Student: The target is an archaeal UPF0033 domain-containing protein: MSDTYKLECFGLVCPMPVAKTKKELQKMNSGDILIVKGDFGEAAENIKRYVEKHGGEIVKHKVEGDNYYLKIKKL

The starting nanobody, numbered sequentially, is: QVQLQESGGGLVQAGGSLRLSCAASGNPVSNYVMGWYRQAPGKEREFVAGIDDDDTYYADSVKGRFTISRDNAKNTVYLQMNSLKPEDTAVYYCAAFSLDVVGGYWGQGTQVTVSS

This is the structural model for those sequences.
Amino acid sequence: MSDTYKLECFGLVCPMPVAKTKKELQKMNSGDILIVKGDFGEAAENIKRYVEKHGGEIVKHKVEGDNYYLKIKKL
Amino acid sequence: QVQLQESGGGLVQAGGSLRLSCAASGNPVSNYVMGWYRQAPGKEREFVAGIDDDDTYYADSVKGRFTISRDNAKNTVYLQMNSLKPEDTAVYYCAAFSLDVVGGYWGQGTQVTVSS
């Protein structure tokens, strides 16, 4: 049974969205899900790059304008 | 509380290099997510590079040309800027952010001017 965590990054400057994602992933167990939302699209790409190098999988990546939604599985 | 002072800015020709320093006092830089930002005249301040422990992050416009690093013993963060272009001309700011609060501590900036 996996847990789902949520992180909102609205109004945060880079690199704080990716830094907060890193901190949340460190608290999670393998198989857990992290949902990240924010309003600066460049952060989404930075988060994706970080996650894929550090034991995570991008399950879903949605962008609408500058708003983004990422669903991340910790591997 | 941390106080930040940037140095190392100046005038350089396109293709040249500069190294910026951000000396910190009051608290160790290792307690913060550290970043470099820049603001050109008439433009909004933009992210350049960040460092959080051993992880580094870069804006796409500087990736491959700029390198952020940290020396905890000197309580200083650096920005090595190579292959400089006129569009890199800006005031460069160092900032320190805590993971648990919004906002941060900012230096006063150092001017970098890249002539063509």

Tutor: All structures and binding outcomes here are model predictions, so experiments might show something different.

Student: True or false: swapping V33→I, D53→G and G104→F in the binder favors binding.

Tutor: False; predicted binding is far worse, so the start remains our baseline. V33 in CDR1 rests against target P15, M16 and A19, D53 in CDR2 forms a salt bridge with target K22, and G104 in CDR3 makes no lasting contact. The variant has no reliable placement, and no single swap can be blamed.

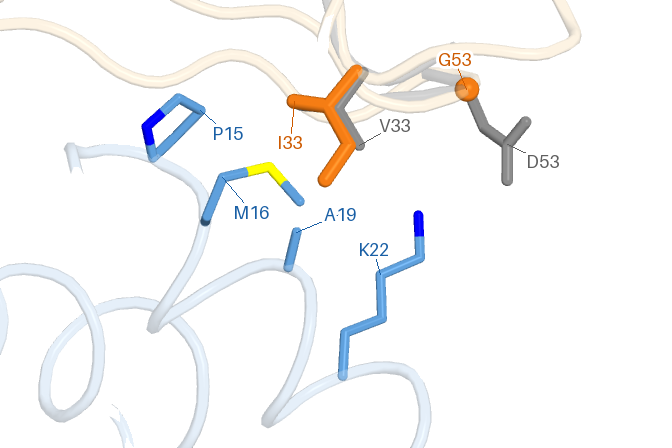
V33→I and D53→G overlaid on the baseline pose, with old side chains gray, new ones orange, and target P15, M16, A19 and K22 blue. Throughout, dashed lines are the polar contacts of just the one model drawn; the text counts only contacts that most of the models share.

Student: Should V33→H, S98→L and L99→Y bind worse than the baseline?

Tutor: Yes, far worse in the model, with no dependable pose. In CDR3, S98 grazes target M16, while L99 lies against target A19, K20 and K23. All three swaps add bulk, and histidine brings polarity to valine's nonpolar patch, so the fit may suffer.

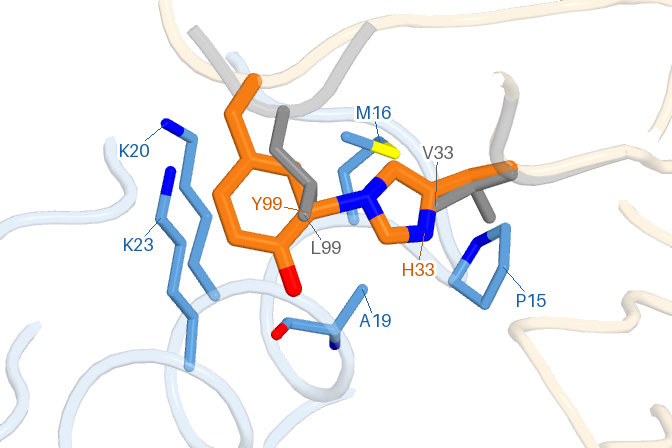
L99→Y and V33→H overlaid on the baseline pose near target P15, M16, A19, K20 and K23.

Student: Any binding benefit from L99→F and D100→N?

Tutor: Yes, a predicted benefit, and both enter the baseline. F99 keeps leucine's packing partners and adds target M16, though the backbone hydrogen bond to target K20 goes. Its ring plausibly covers more of the helix, including the lysines' hydrocarbon stems. Binder position 100 loses a faint touch with target K23 and its charge, which may also matter.

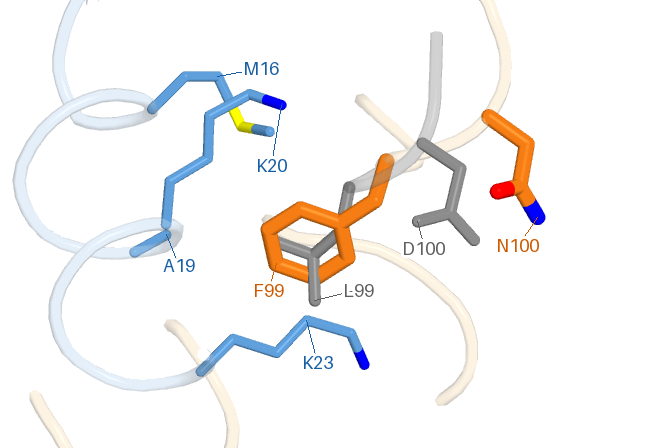
L99→F and D100→N beside target M16, A19, K20 and K23.

Student: True or false: A59→G with F97→V improves on this new baseline.

Tutor: False; expected binding falls sharply, and the pose is uncertain. Binder A59 only brushes target E42, but F97 presses on target V13 and M16. Valine may be too short to replace that ring.

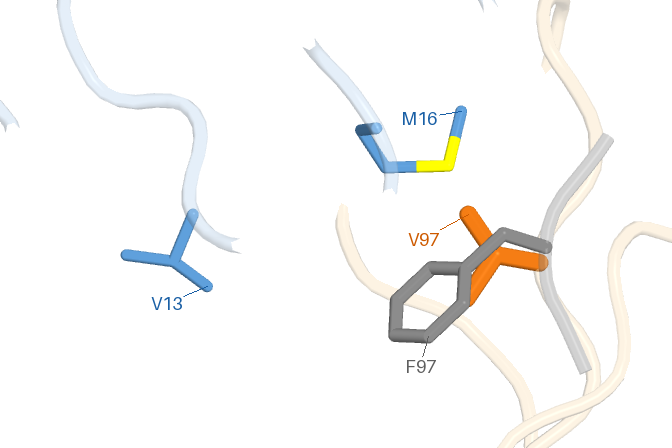
F97→V beside target V13 and M16.

Student: Would G50→K, F97→I and S98→L weaken binding?

Tutor: Yes, greatly, by prediction, and no clear pose emerges. Binder G50 skims target P15, so lysine may lack room there. The round also removes the ring lying on target V13 and M16 and enlarges its neighbor.

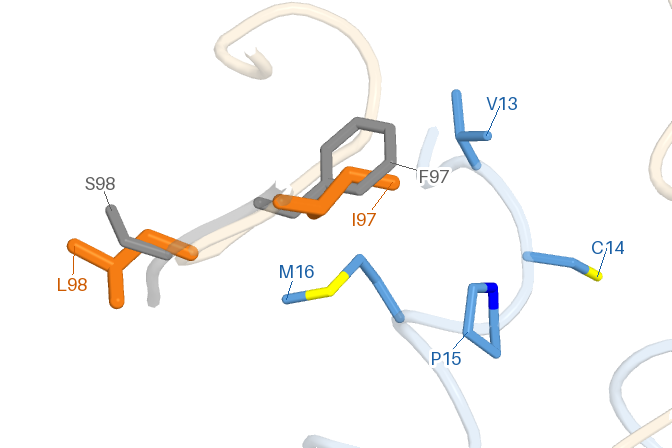
S98→L and F97→I overlaid on the baseline pose near target V13, C14, P15 and M16.

Student: Any gain from S98→D and G104→D?

Tutor: None; they are a large predicted liability, leaving no trustworthy pose. S98 hardly meets target M16 and G104 has no regular partner, so lost contacts don't explain it.

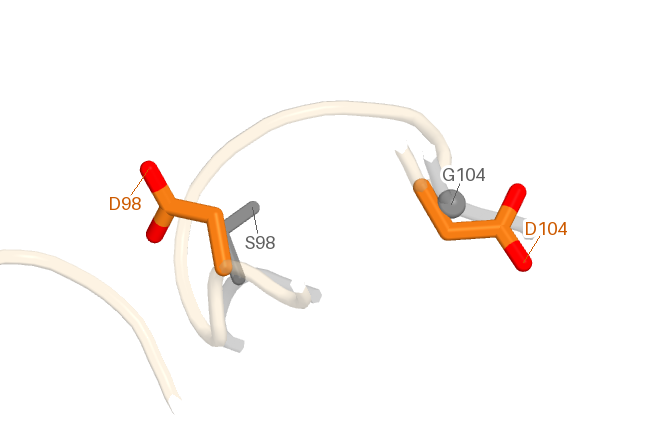
S98→D and G104→D, with no target residue near enough to draw.

Student: True or false: V33→I, D52→Y and D53→E favor binding.

Tutor: False; modelled binding is much poorer. Y52 trades a salt bridge with target K22 for packing on target A19 and K22. E53 keeps its own bridge and adds a hydrogen bond to target Q26. However, I33 loses target P15 and binder F97 loses target V13, suggesting that the nonpolar surfaces sit together less well.

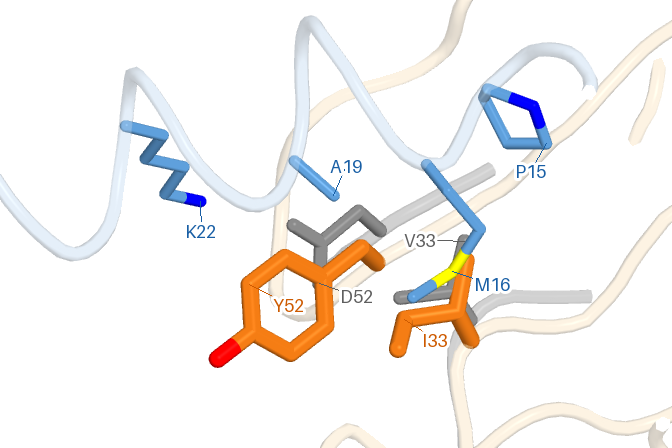
V33→I and D52→Y beside target P15, M16, A19 and K22.

Student: Should D52→Y with Y57→F bind worse than the baseline?

Tutor: No, it is predicted to bind about the same, and neither swap is kept. F57 retains tyrosine's contacts with target P15, V18 and Y50, so the hydroxyl looks dispensable. Y52's packing on target A19 and K22 may offset the salt bridge it gives up.

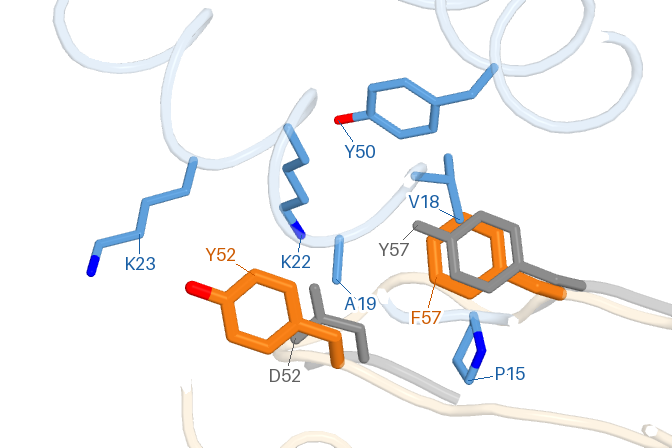
Y57→F and D52→Y beside target P15, V18, A19, K22, K23 and Y50.

Student: Any benefit from D55→T and Y57→A?

Tutor: None; computed binding drops steeply, without a settled pose. Binder D55 pairs with target K22 and leans on target Y50. Threonine lacks its charge, and alanine probably leaves target P15 poorly covered.

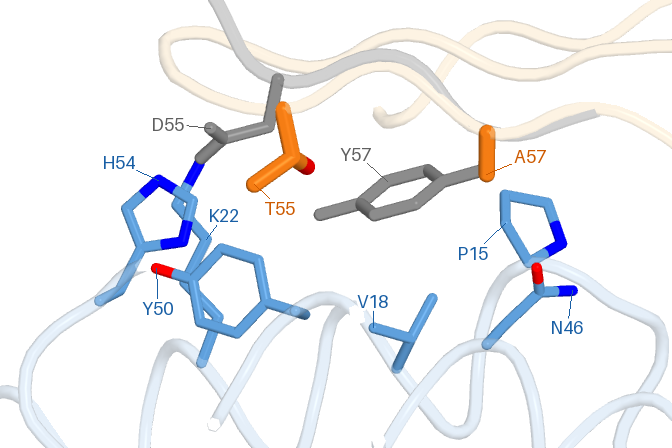
Y57→A and D55→T overlaid on the baseline pose near target P15, V18, K22 and Y50.

Student: True or false: F97→W with G104→M helps binding.

Tutor: False; the prediction is far worse and the placement unresolved. Tryptophan may be too large for F97's spot against target V13 and M16, though methionine at 104 could also be responsible.

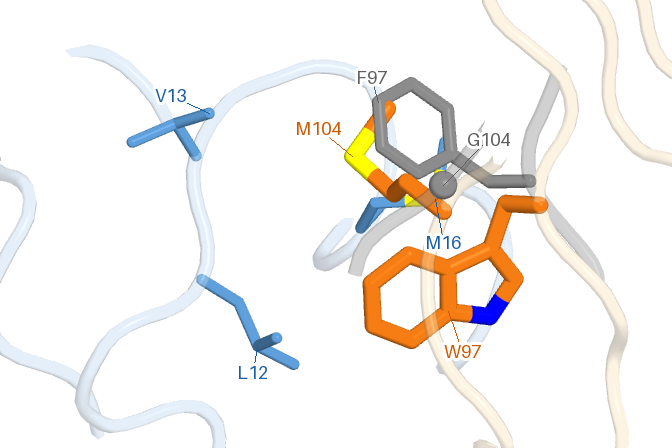
F97→W and G104→M with target L12, V13 and M16.

Student: Would D52→Y, D53→G and Y57→L bind worse?

Tutor: No, the model favors them, and all three join the baseline. Y52 spreads over target P15, V18, A19 and K22, keeping the backbone hydrogen bond to that lysine. L57 holds target P15 and exchanges target V18 and Y50 for N46. Positions 52 and 53 lose their salt bridges to target K22, as does binder D60 to target R49. Broader packing may outweigh those losses, with the smaller leucine perhaps making room for Y52.

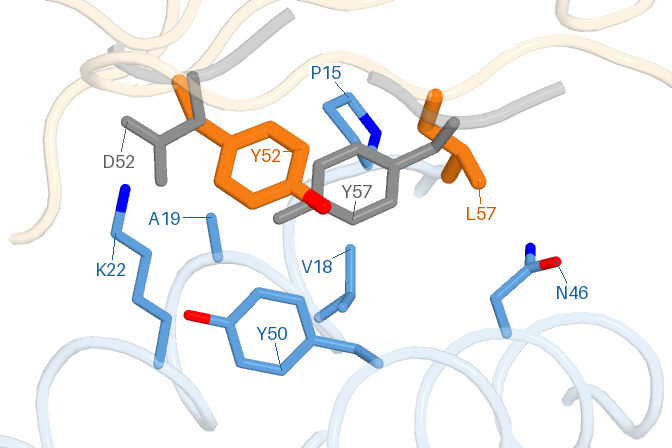
D52→Y and Y57→L beside target P15, V18, A19, K22, N46 and Y50.

Student: Any advantage in V33→F and F99→Q?

Tutor: None; they carry a heavy predicted cost and give no credible pose. Phenylalanine may crowd V33's site on target P15, M16 and A19, while polar glutamine seems a poor substitute for F99's ring along the helix.

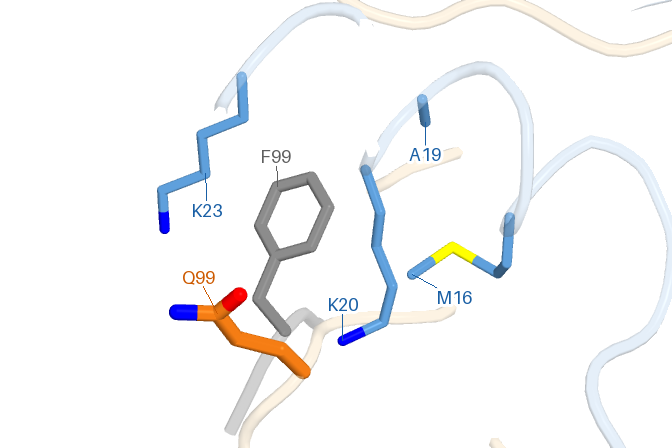
F99→Q overlaid on the baseline pose near target M16, A19, K20 and K23.

Student: True or false: D55→N with F99→S favors binding.

Tutor: False; expected binding is far weaker. N55 offers target K22 a hydrogen bond in place of a salt bridge. S99 makes a backbone hydrogen bond to target K20 but gives up packing on target M16, A19, K20 and K23. These bonds apparently cannot repay the lost charge pairing and buried surface.

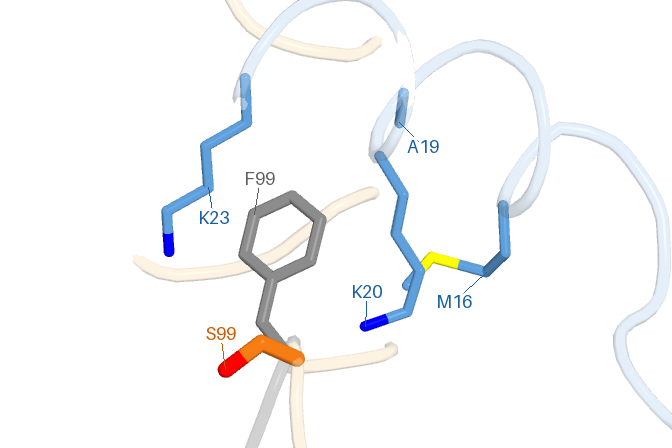
F99→S beside target M16, A19, K20 and K23.

Student: Should Y52→E, D55→E and F99→L fall below the baseline?

Tutor: Yes, far below in predicted binding, with the pose in doubt. Both rings covering target A19 disappear, and the acid facing target K22 lengthens. Negative charge near that lysine does not seem sufficient.

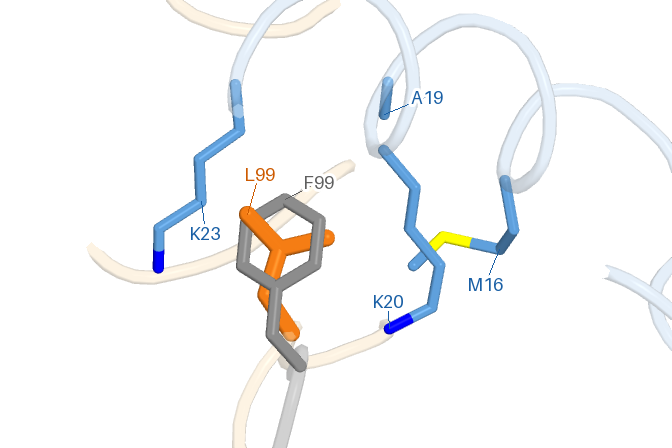
F99→L beside target M16, A19, K20 and K23.

Student: Any benefit from L57→I and F97→M?

Tutor: None; the model finds them much worse and cannot place the binder reliably. L57 meets target P15 and N46, and F97 meets target V13 and M16. Both replacements remain hydrophobic, which suggests that shape matters at one site or both.

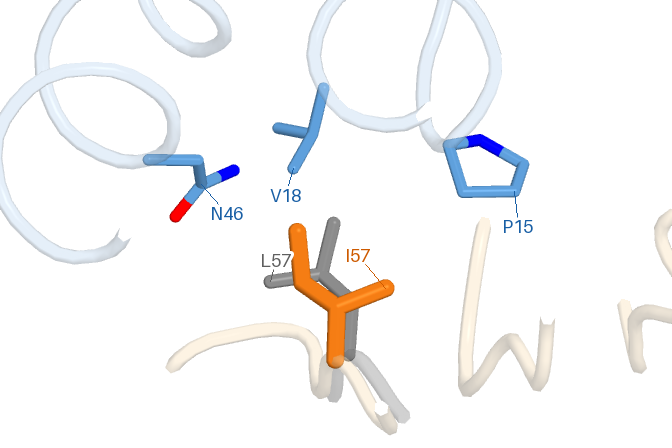
L57→I beside target P15, V18 and N46.

Student: True or false: N31→R with F97→H improves binding.

Tutor: True, as a prediction, and both carry forward. H97 stays on target M16 but releases target V13, which the binder's framework Y37 now contacts. Histidine may suit the site as another flat, modest-sized ring. Binder position 31 has no stable contact before or after, so the contacts don't reveal arginine's share.

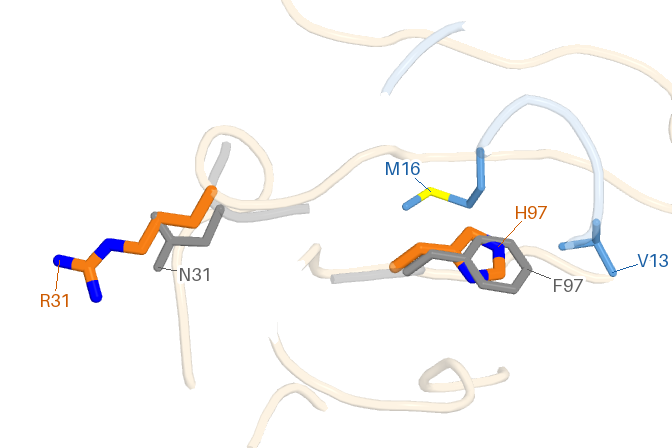
F97→H and N31→R with target V13 and M16.

Student: Would V33→W with Y52→D bind worse than that baseline?

Tutor: Yes, computed binding is far worse, with no convincing pose. Y52 now covers target P15, V18, A19, K22 and Y50, a surface aspartate is unlikely to span. Tryptophan may also overfill valine's site.

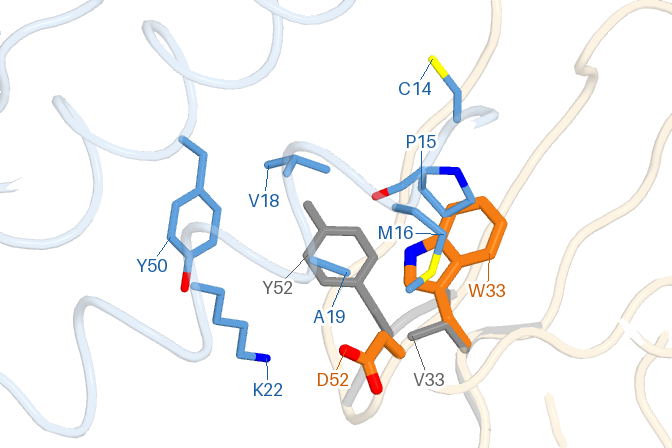
Y52→D and V33→W overlaid on the baseline pose near target P15, M16, V18, A19, K22 and Y50.

Student: Any gain from G50→S and S98→I?

Tutor: None; a large loss is predicted, and the placement is unclear. G50 lightly touches target P15, as S98 does target M16. These may be tight spots where being small is useful.

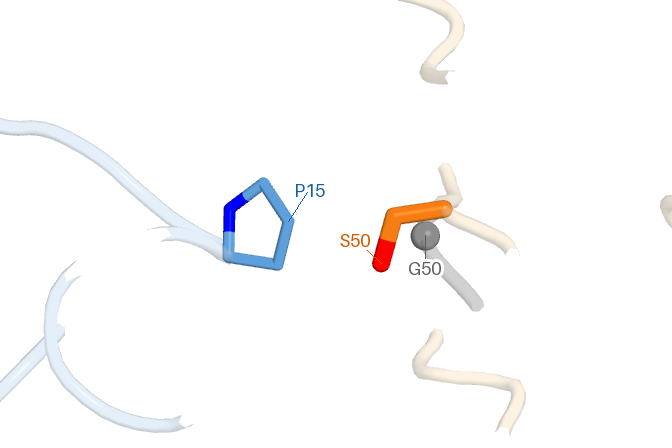
G50→S beside target P15.

Student: True or false: Y52→I, D55→Y and L57→D favor binding.

Tutor: False; they strongly disfavor modelled binding and leave no firm pose. They remove Y52's broad ring and D55's charge pairing with target K22. They also put an acid where leucine meets target P15, and burying it would probably be costly.

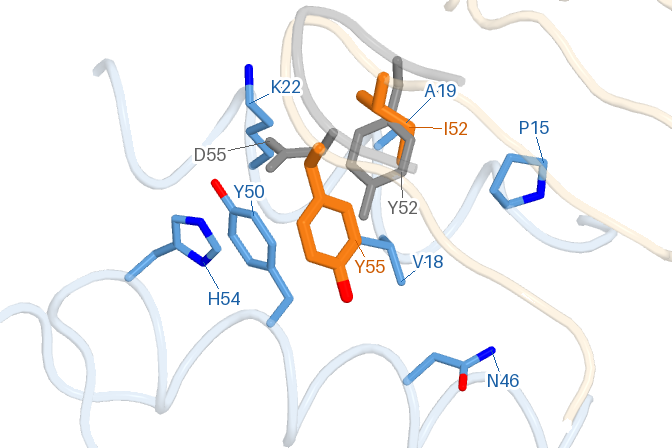
Y52→I and D55→Y beside target P15, V18, A19, K22, N46, Y50 and H54.

Student: Which design comes out best?

Tutor: The one carrying N31→R, D52→Y, D53→G, Y57→L, F97→H, L99→F and D100→N. It is predicted to bind far better than the start, with a confidently modelled interface: QVQLQESGGGLVQAGGSLRLSCAASGNPVSRYVMGWYRQAPGKEREFVAGIYGDDTLYADSVKGRFTISRDNAKNTVYLQMNSLKPEDTAVYYCAAHSFNVVGGYWGQGTQVTVSS

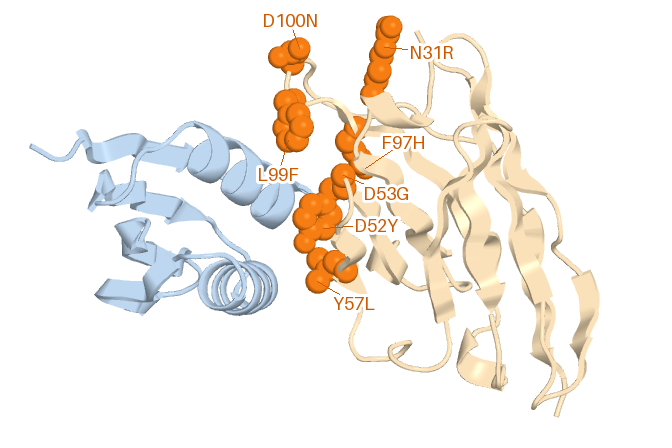
The final complex, with the target pale blue, the binder pale orange and changed side chains as orange spheres.

Student: So what does this target want from a binder?

Tutor: The predictions favor close-fitting cover over its nonpolar P15, M16, V18 and A19. On the binder, that means compact valine at 33, aromatic rings at 52 and 99, leucine at 57 alongside Y52, and a modest ring such as histidine or phenylalanine at 97. Binder D55 supplies a salt bridge to target K22. In the framework, Y37 hydrogen-bonds to the backbone of target C14 and F47 lies on target C14 and P15, though neither is varied.

The predictions disfavor designs that enlarge binder positions 33, 50, 98 or 104, replace D55, put serine or glutamine at 99, or put tryptophan or a ringless side chain at 97. Every round combines swaps, so each of these preferences is an inference.